Student: The target is a PIN domain-containing protein from Rhodobacterales: MKAVLDACVLYPTVLREILQGAAAAGLYDPVFSERILREWVLATAKLGADAPATAVGEAATLRAAFPRALTRERPEIEARLLLPDPNDVHVLATAIASGADAIVTFNAQDFPGHVLAAEGIARKPEILFRPPDEGL
The starting binder is a nanobody: EVQLQESGGGLVQAGGSLRLSCAASGRTFSIPEIGWFRQAPGKEREFVAEIFKNGVTTYYADSVKGRFTISRDNAKNTVYLQMNSLKPEDTAVYYCAALEWGEKGFDYWGQGTQVTVSS
Where do they meet?

Tutor: Mainly along the target's helical residues A108, Q109, G113 and H114, strand residues R123 and K124, and nearby loops. The binder uses all three CDRs, plus framework F47 against target H114. Numbering is sequential along each chain, with no antibody scheme. Every structure and binding effect here is predicted, not measured. Each mutant builds on the working design, the best one so far.

Student: Does E33H/W101L hurt binding?

Tutor: No, it is predicted to help, and this becomes the working design. Binder E33 has a salt bridge to target R123 and a hydrogen bond to the G113 backbone; histidine just hydrogen-bonds to R123. Binder W101 lies against target A108, R123, K124 and P125, while leucine keeps only P125. Meanwhile, binder E50 gains hydrogen bonds to the target's G113 and H114 backbone. These may outweigh the losses, but neither mutation can be credited alone.

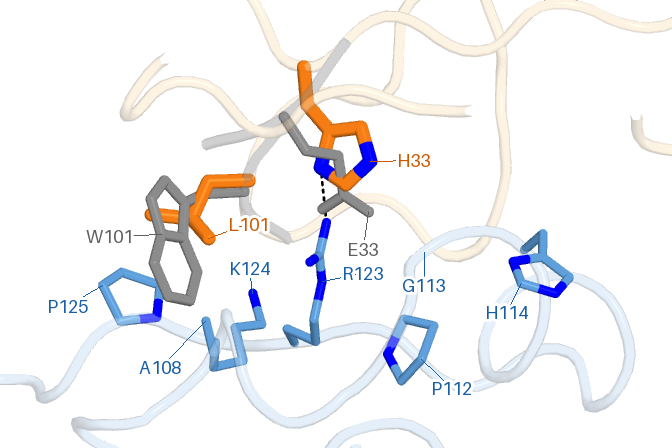
E33H/W101L, with old side chains gray, new ones orange, and target residues including G113, R123 and P125 blue. The close-ups each come from a single predicted structure, whose polar contacts are dashed; the text counts only contacts that most of the models share.

Student: Should Y59H/L101A go into affinity maturation?

Tutor: No, it severely undermines predicted binding. Binder Y59 rests on target P84 and P112 and hydrogen-bonds to the Q109 backbone, while binder L101 meets target P125. Smaller side chains may lose that proline packing, but the mutant has no reliable placement to confirm it.

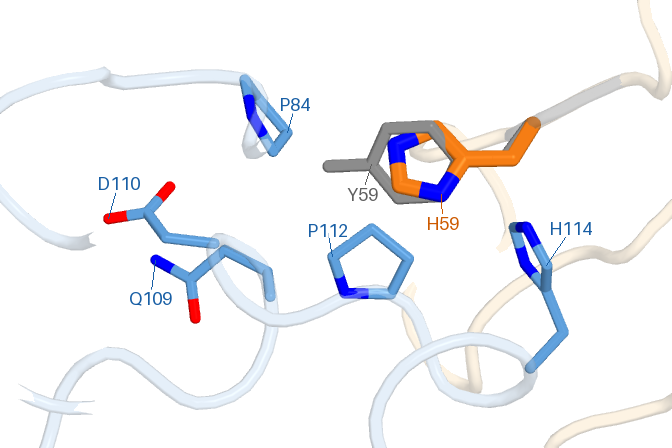
Y59H overlaid on the working design's pose, near target P84, Q109 and P112.

Student: What is the expected effect of G102Q?

Tutor: It is expected to diminish binding greatly. Binder G102 only grazes target A122, R123 and K124, and with glutamine no convincing complex emerges. Perhaps CDR3 needs glycine's small size or backbone freedom here.

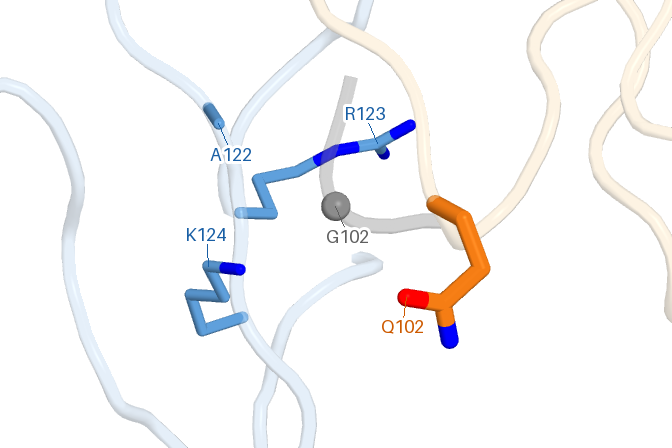
G102Q overlaid on the working design's pose, beside target A122, R123 and K124.

Student: Judge Y59F: does binding drop?

Tutor: Yes, predicted binding drops sharply, leaving the binder's position uncertain. Phenylalanine retains the ring that covers target P84 and P112, but lacks the hydroxyl for bonding to the Q109 backbone. As that is the only change, the hydrogen bond probably matters.

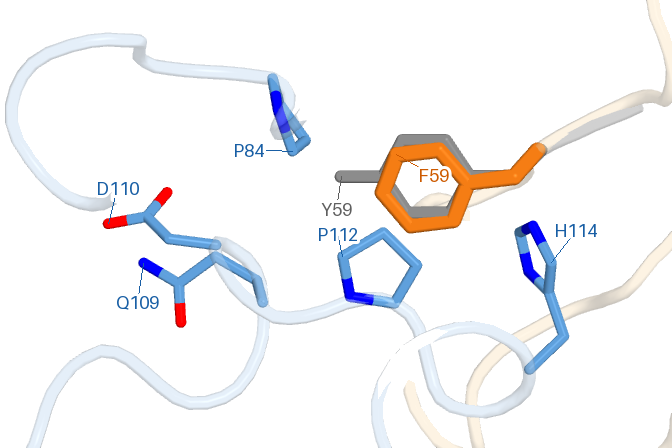
Y59F with target P84, Q109 and P112.

Student: Is complex formation favoured or disfavoured by G105I/F106N?

Tutor: Strongly disfavoured, in the prediction. Binder G105 brushes target A117, and binder F106 covers G113 and A117. The new contacts are unresolved. Asparagine may forfeit that nonpolar cover, or branched isoleucine may strain the loop.

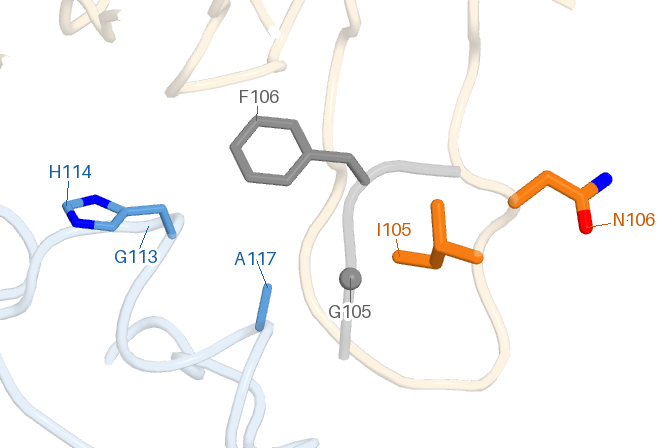
G105I/F106N overlaid on the working design's pose, near target G113, H114 and A117.

Student: Tell me if E50W/K104G compromises binding.

Tutor: Yes, modelled binding is badly compromised, with no dependable arrangement of the chains. Binder E50 hydrogen-bonds to target H114 and the backbone of G113 and H114; bulky tryptophan is unlikely to reproduce that. Glycine also removes the binder K104 side chain, which lies along target G120 and forms a salt bridge with target D101. Either loss could be responsible.

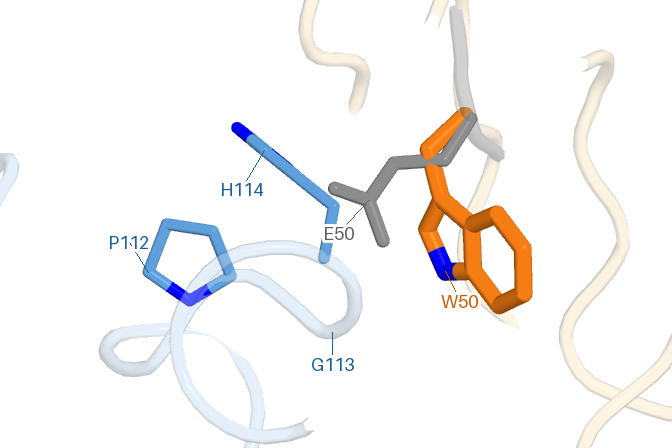
E50W overlaid on the working design's pose, beside target P112, G113 and H114.

Student: Does L99V hurt binding?

Tutor: Yes, it is predicted to hurt a great deal. Binder L99 sits against target G113, which has no side chain to reach back. Valine, one carbon shorter, may fall short, although the mutant's structure is too uncertain to show this.

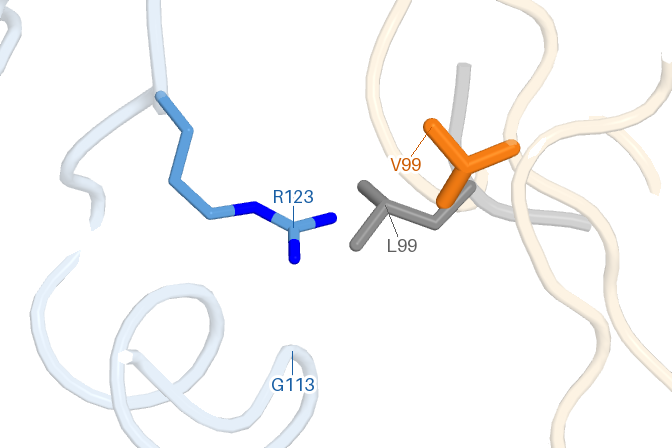
L99V overlaid on the working design's pose, near target G113 and R123.

Student: Should F52Q/E103I go into affinity maturation?

Tutor: No, expected binding is far weaker, and the binder cannot be placed reliably. Binder F52 presses against target Q109, P112 and R123, whereas binder E103 hardly reaches target A122. Losing the aromatic surface is a plausible cause, but isoleucine could contribute.

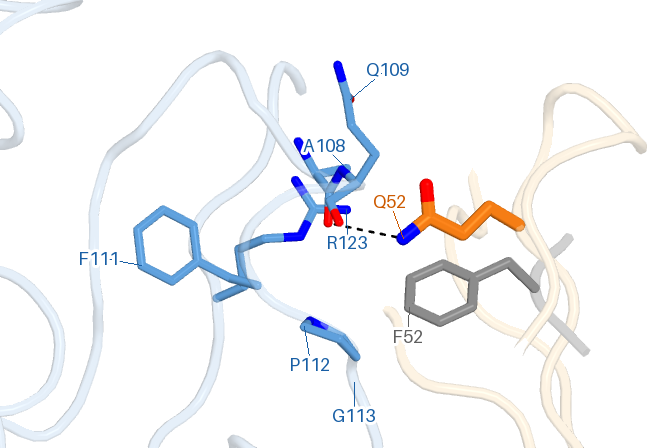
F52Q with target A108, Q109, P112 and R123.

Student: Briefly, what should I expect from E103A?

Tutor: It is expected to enhance binding, so it joins E33H/W101L in the working design. Glutamate skims target A122, and alanine only skims I121 and A122, so the contacts don't explain the gain.

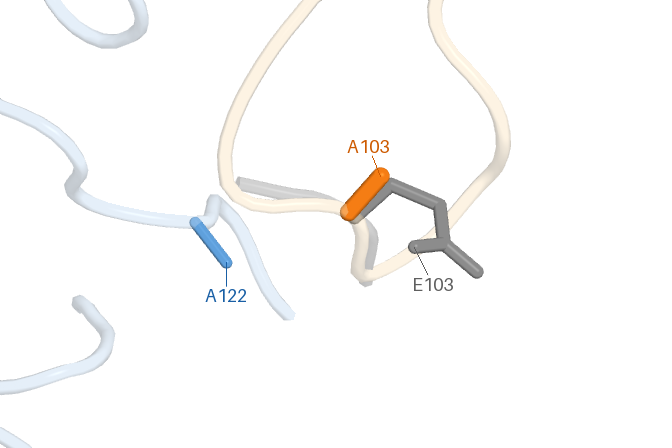
E103A beside target A122.

Student: Does binding drop with H33G?

Tutor: Yes, computed binding drops steeply, and no trustworthy complex remains. Binder H33 hydrogen-bonds to target R123. Glycine has no side chain to do that, and may also leave a gap or loosen CDR1.

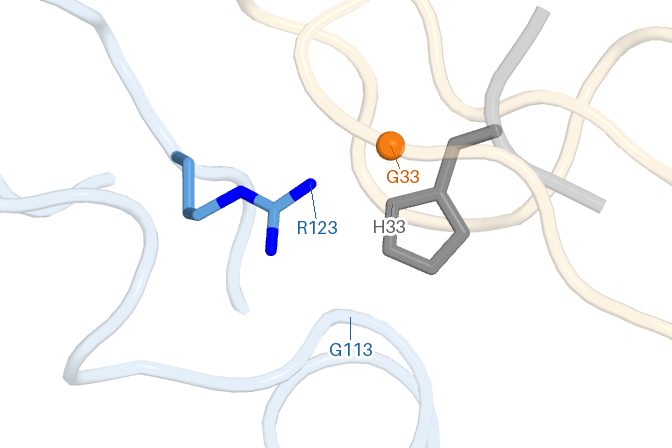
H33G with target G113 and R123.

Student: Is complex formation favoured or disfavoured by P32E?

Tutor: Favoured, by prediction, and the mutation is carried forward. Binder P32 has no consistent target contact, but glutamate forms a salt bridge with target R123. Binder H33 gives up its hydrogen bond to that arginine and settles against target G113, while binder F106 gains contact with target H114. The arginine's positive charge seems well served by an acidic partner.

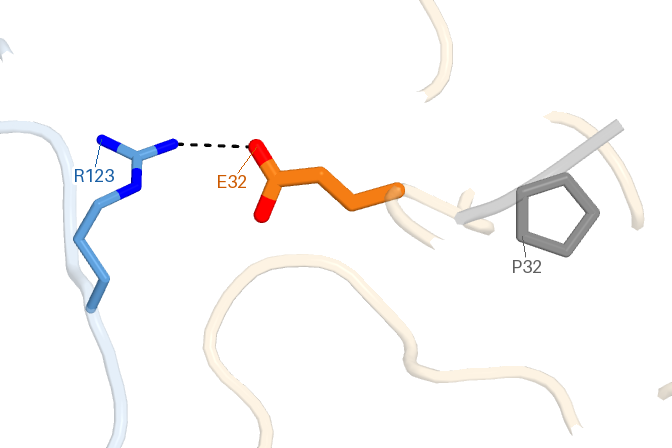
P32E beside target R123, with the previous binder overlaid on the new pose.

Student: Tell me if E32V compromises binding.

Tutor: Yes, predicted binding is heavily compromised, with no clear docking position. Valine cannot keep the salt bridge to target R123. Proline lacks it too, yet allows a complex, so valine may also disturb the loop's shape.

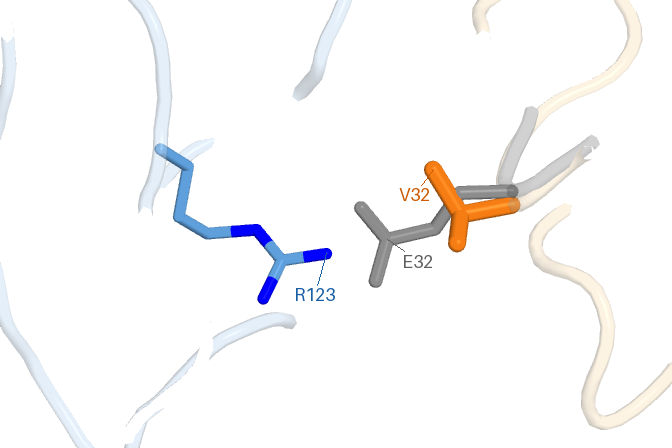
E32V beside target R123.

Student: Does H33E hurt binding?

Tutor: No, it is predicted to help, so the working design regains its original glutamate. Where histidine simply leans on target G113, binder E33 hydrogen-bonds to that backbone and forms a salt bridge with target R123. Binder F52 also gains contact with R123, though binder L99 loses G113. This suggests the earlier E33H/W101L gain owes more to leucine, but the surrounding sequence has since changed.

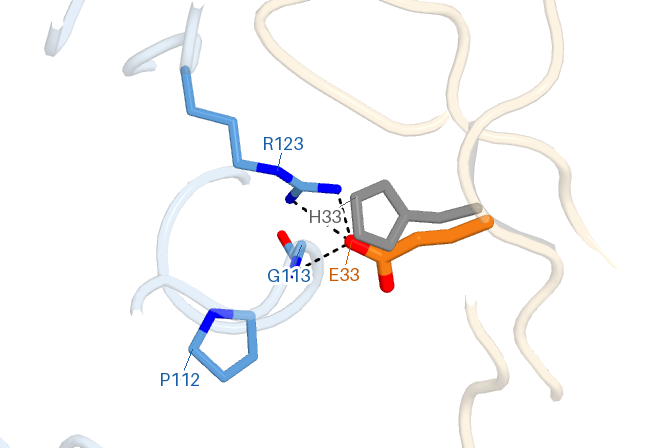
H33E with target P112, G113 and R123.

Student: Should E50L/T57S go into affinity maturation?

Tutor: No, it greatly undermines modelled binding. Leucine touches target P112 but loses binder E50's hydrogen bonds to target G113 and H114. Serine, lacking threonine's methyl group, scarcely reaches target Q109. New packing from binder K104 and F106 apparently cannot compensate. The lost hydrogen bonds are the likelier cause, though the mutations are not separated.

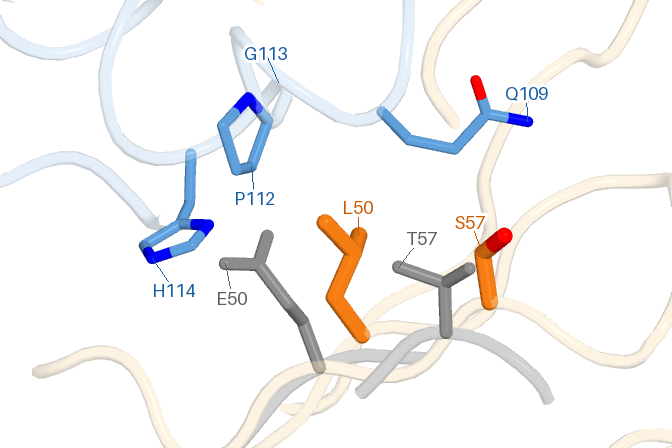
E50L/T57S with target Q109, P112, G113 and H114.

Student: What is the expected effect of T57S/G102D?

Tutor: It is expected to diminish binding. Serine again loosens the contact with target Q109. Aspartate, where glycine makes only glancing contact, lies against target K124 and forms a salt bridge with it. The cost could come from either the lost methyl or the lost glycine; a new charge pair does not guarantee a net gain.

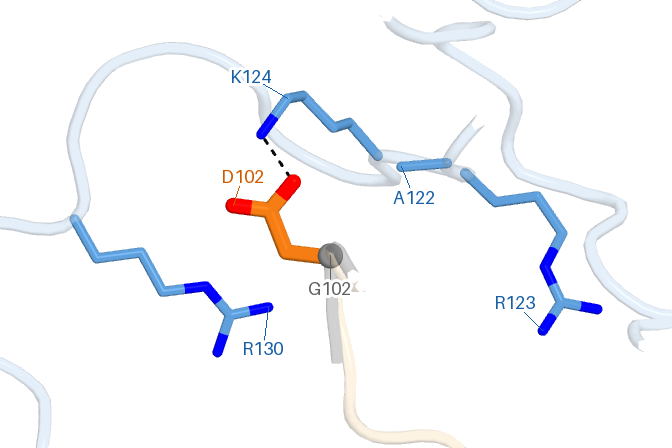
G102D with target A122, R123, K124 and R130.

Student: Judge E33M: does binding drop?

Tutor: Yes, predicted binding drops a long way. Methionine rests on target G113 but makes neither the backbone hydrogen bond nor the salt bridge to target R123, and binder F52 loses its contact with that arginine. Filling the space seems insufficient without the polar interactions.

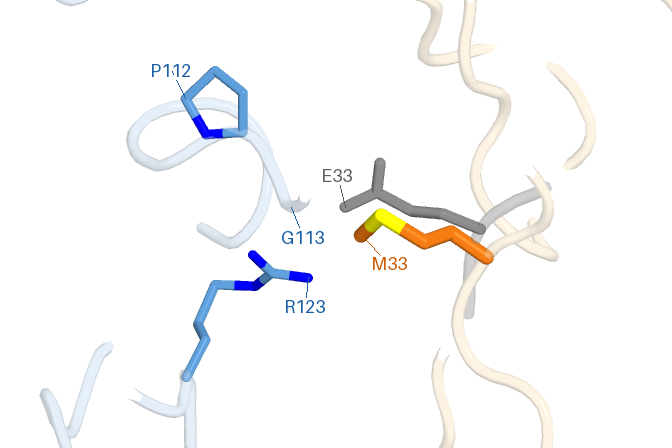
E33M with target P112, G113 and R123.

Student: Which design comes out best overall?

Tutor: The one carrying P32E/W101L/E103A, with a confidently modelled interface and far better predicted binding than the start: EVQLQESGGGLVQAGGSLRLSCAASGRTFSIEEIGWFRQAPGKEREFVAEIFKNGVTTYYADSVKGRFTISRDNAKNTVYLQMNSLKPEDTAVYYCAALELGAKGFDYWGQGTQVTVSS

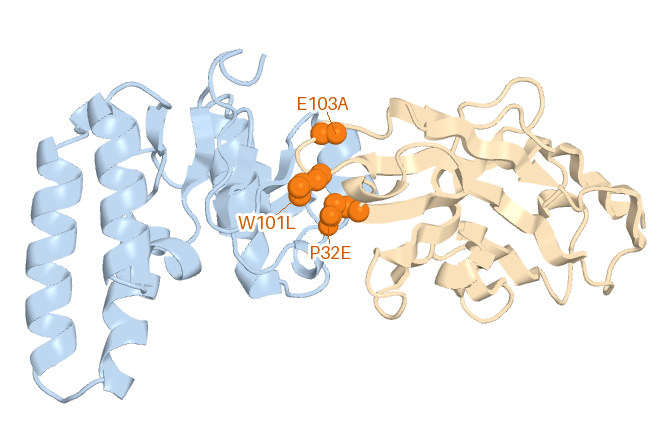
The final complex, with the target pale blue, the binder pale orange, and the P32E/W101L/E103A side chains as orange spheres.

Student: What does this target want from a binder?

Tutor: The predictions favour acidic side chains facing target G113, H114 and R123. Binder E33 links the G113 backbone and R123, while binder E50 hydrogen-bonds to G113 and H114. Glutamate is also preferred at binder position 32, although its salt bridge is not among the final contacts.

Around these, they favour aromatic packing: binder Y59 on target P84 and P112, with its hydroxyl available to the Q109 backbone; binder F52 on target A108, Q109 and R123; and binder F106 on target G113 and A117. Binder T57 meets target Q109, and binder K104 pairs with target D101. The evidence for F52, T57, K104 and F106 comes only from paired mutations, and binder F47, on target H114, is untested.

In the binder's CDR3, they favour leucine at 99, glycine at 102, alanine at 103, and leucine at 101 against target P125 and L128. They argue against replacing the interface glutamates with nonpolar residues, enlarging G102, or assuming that conservative changes such as Y59F and L99V are harmless.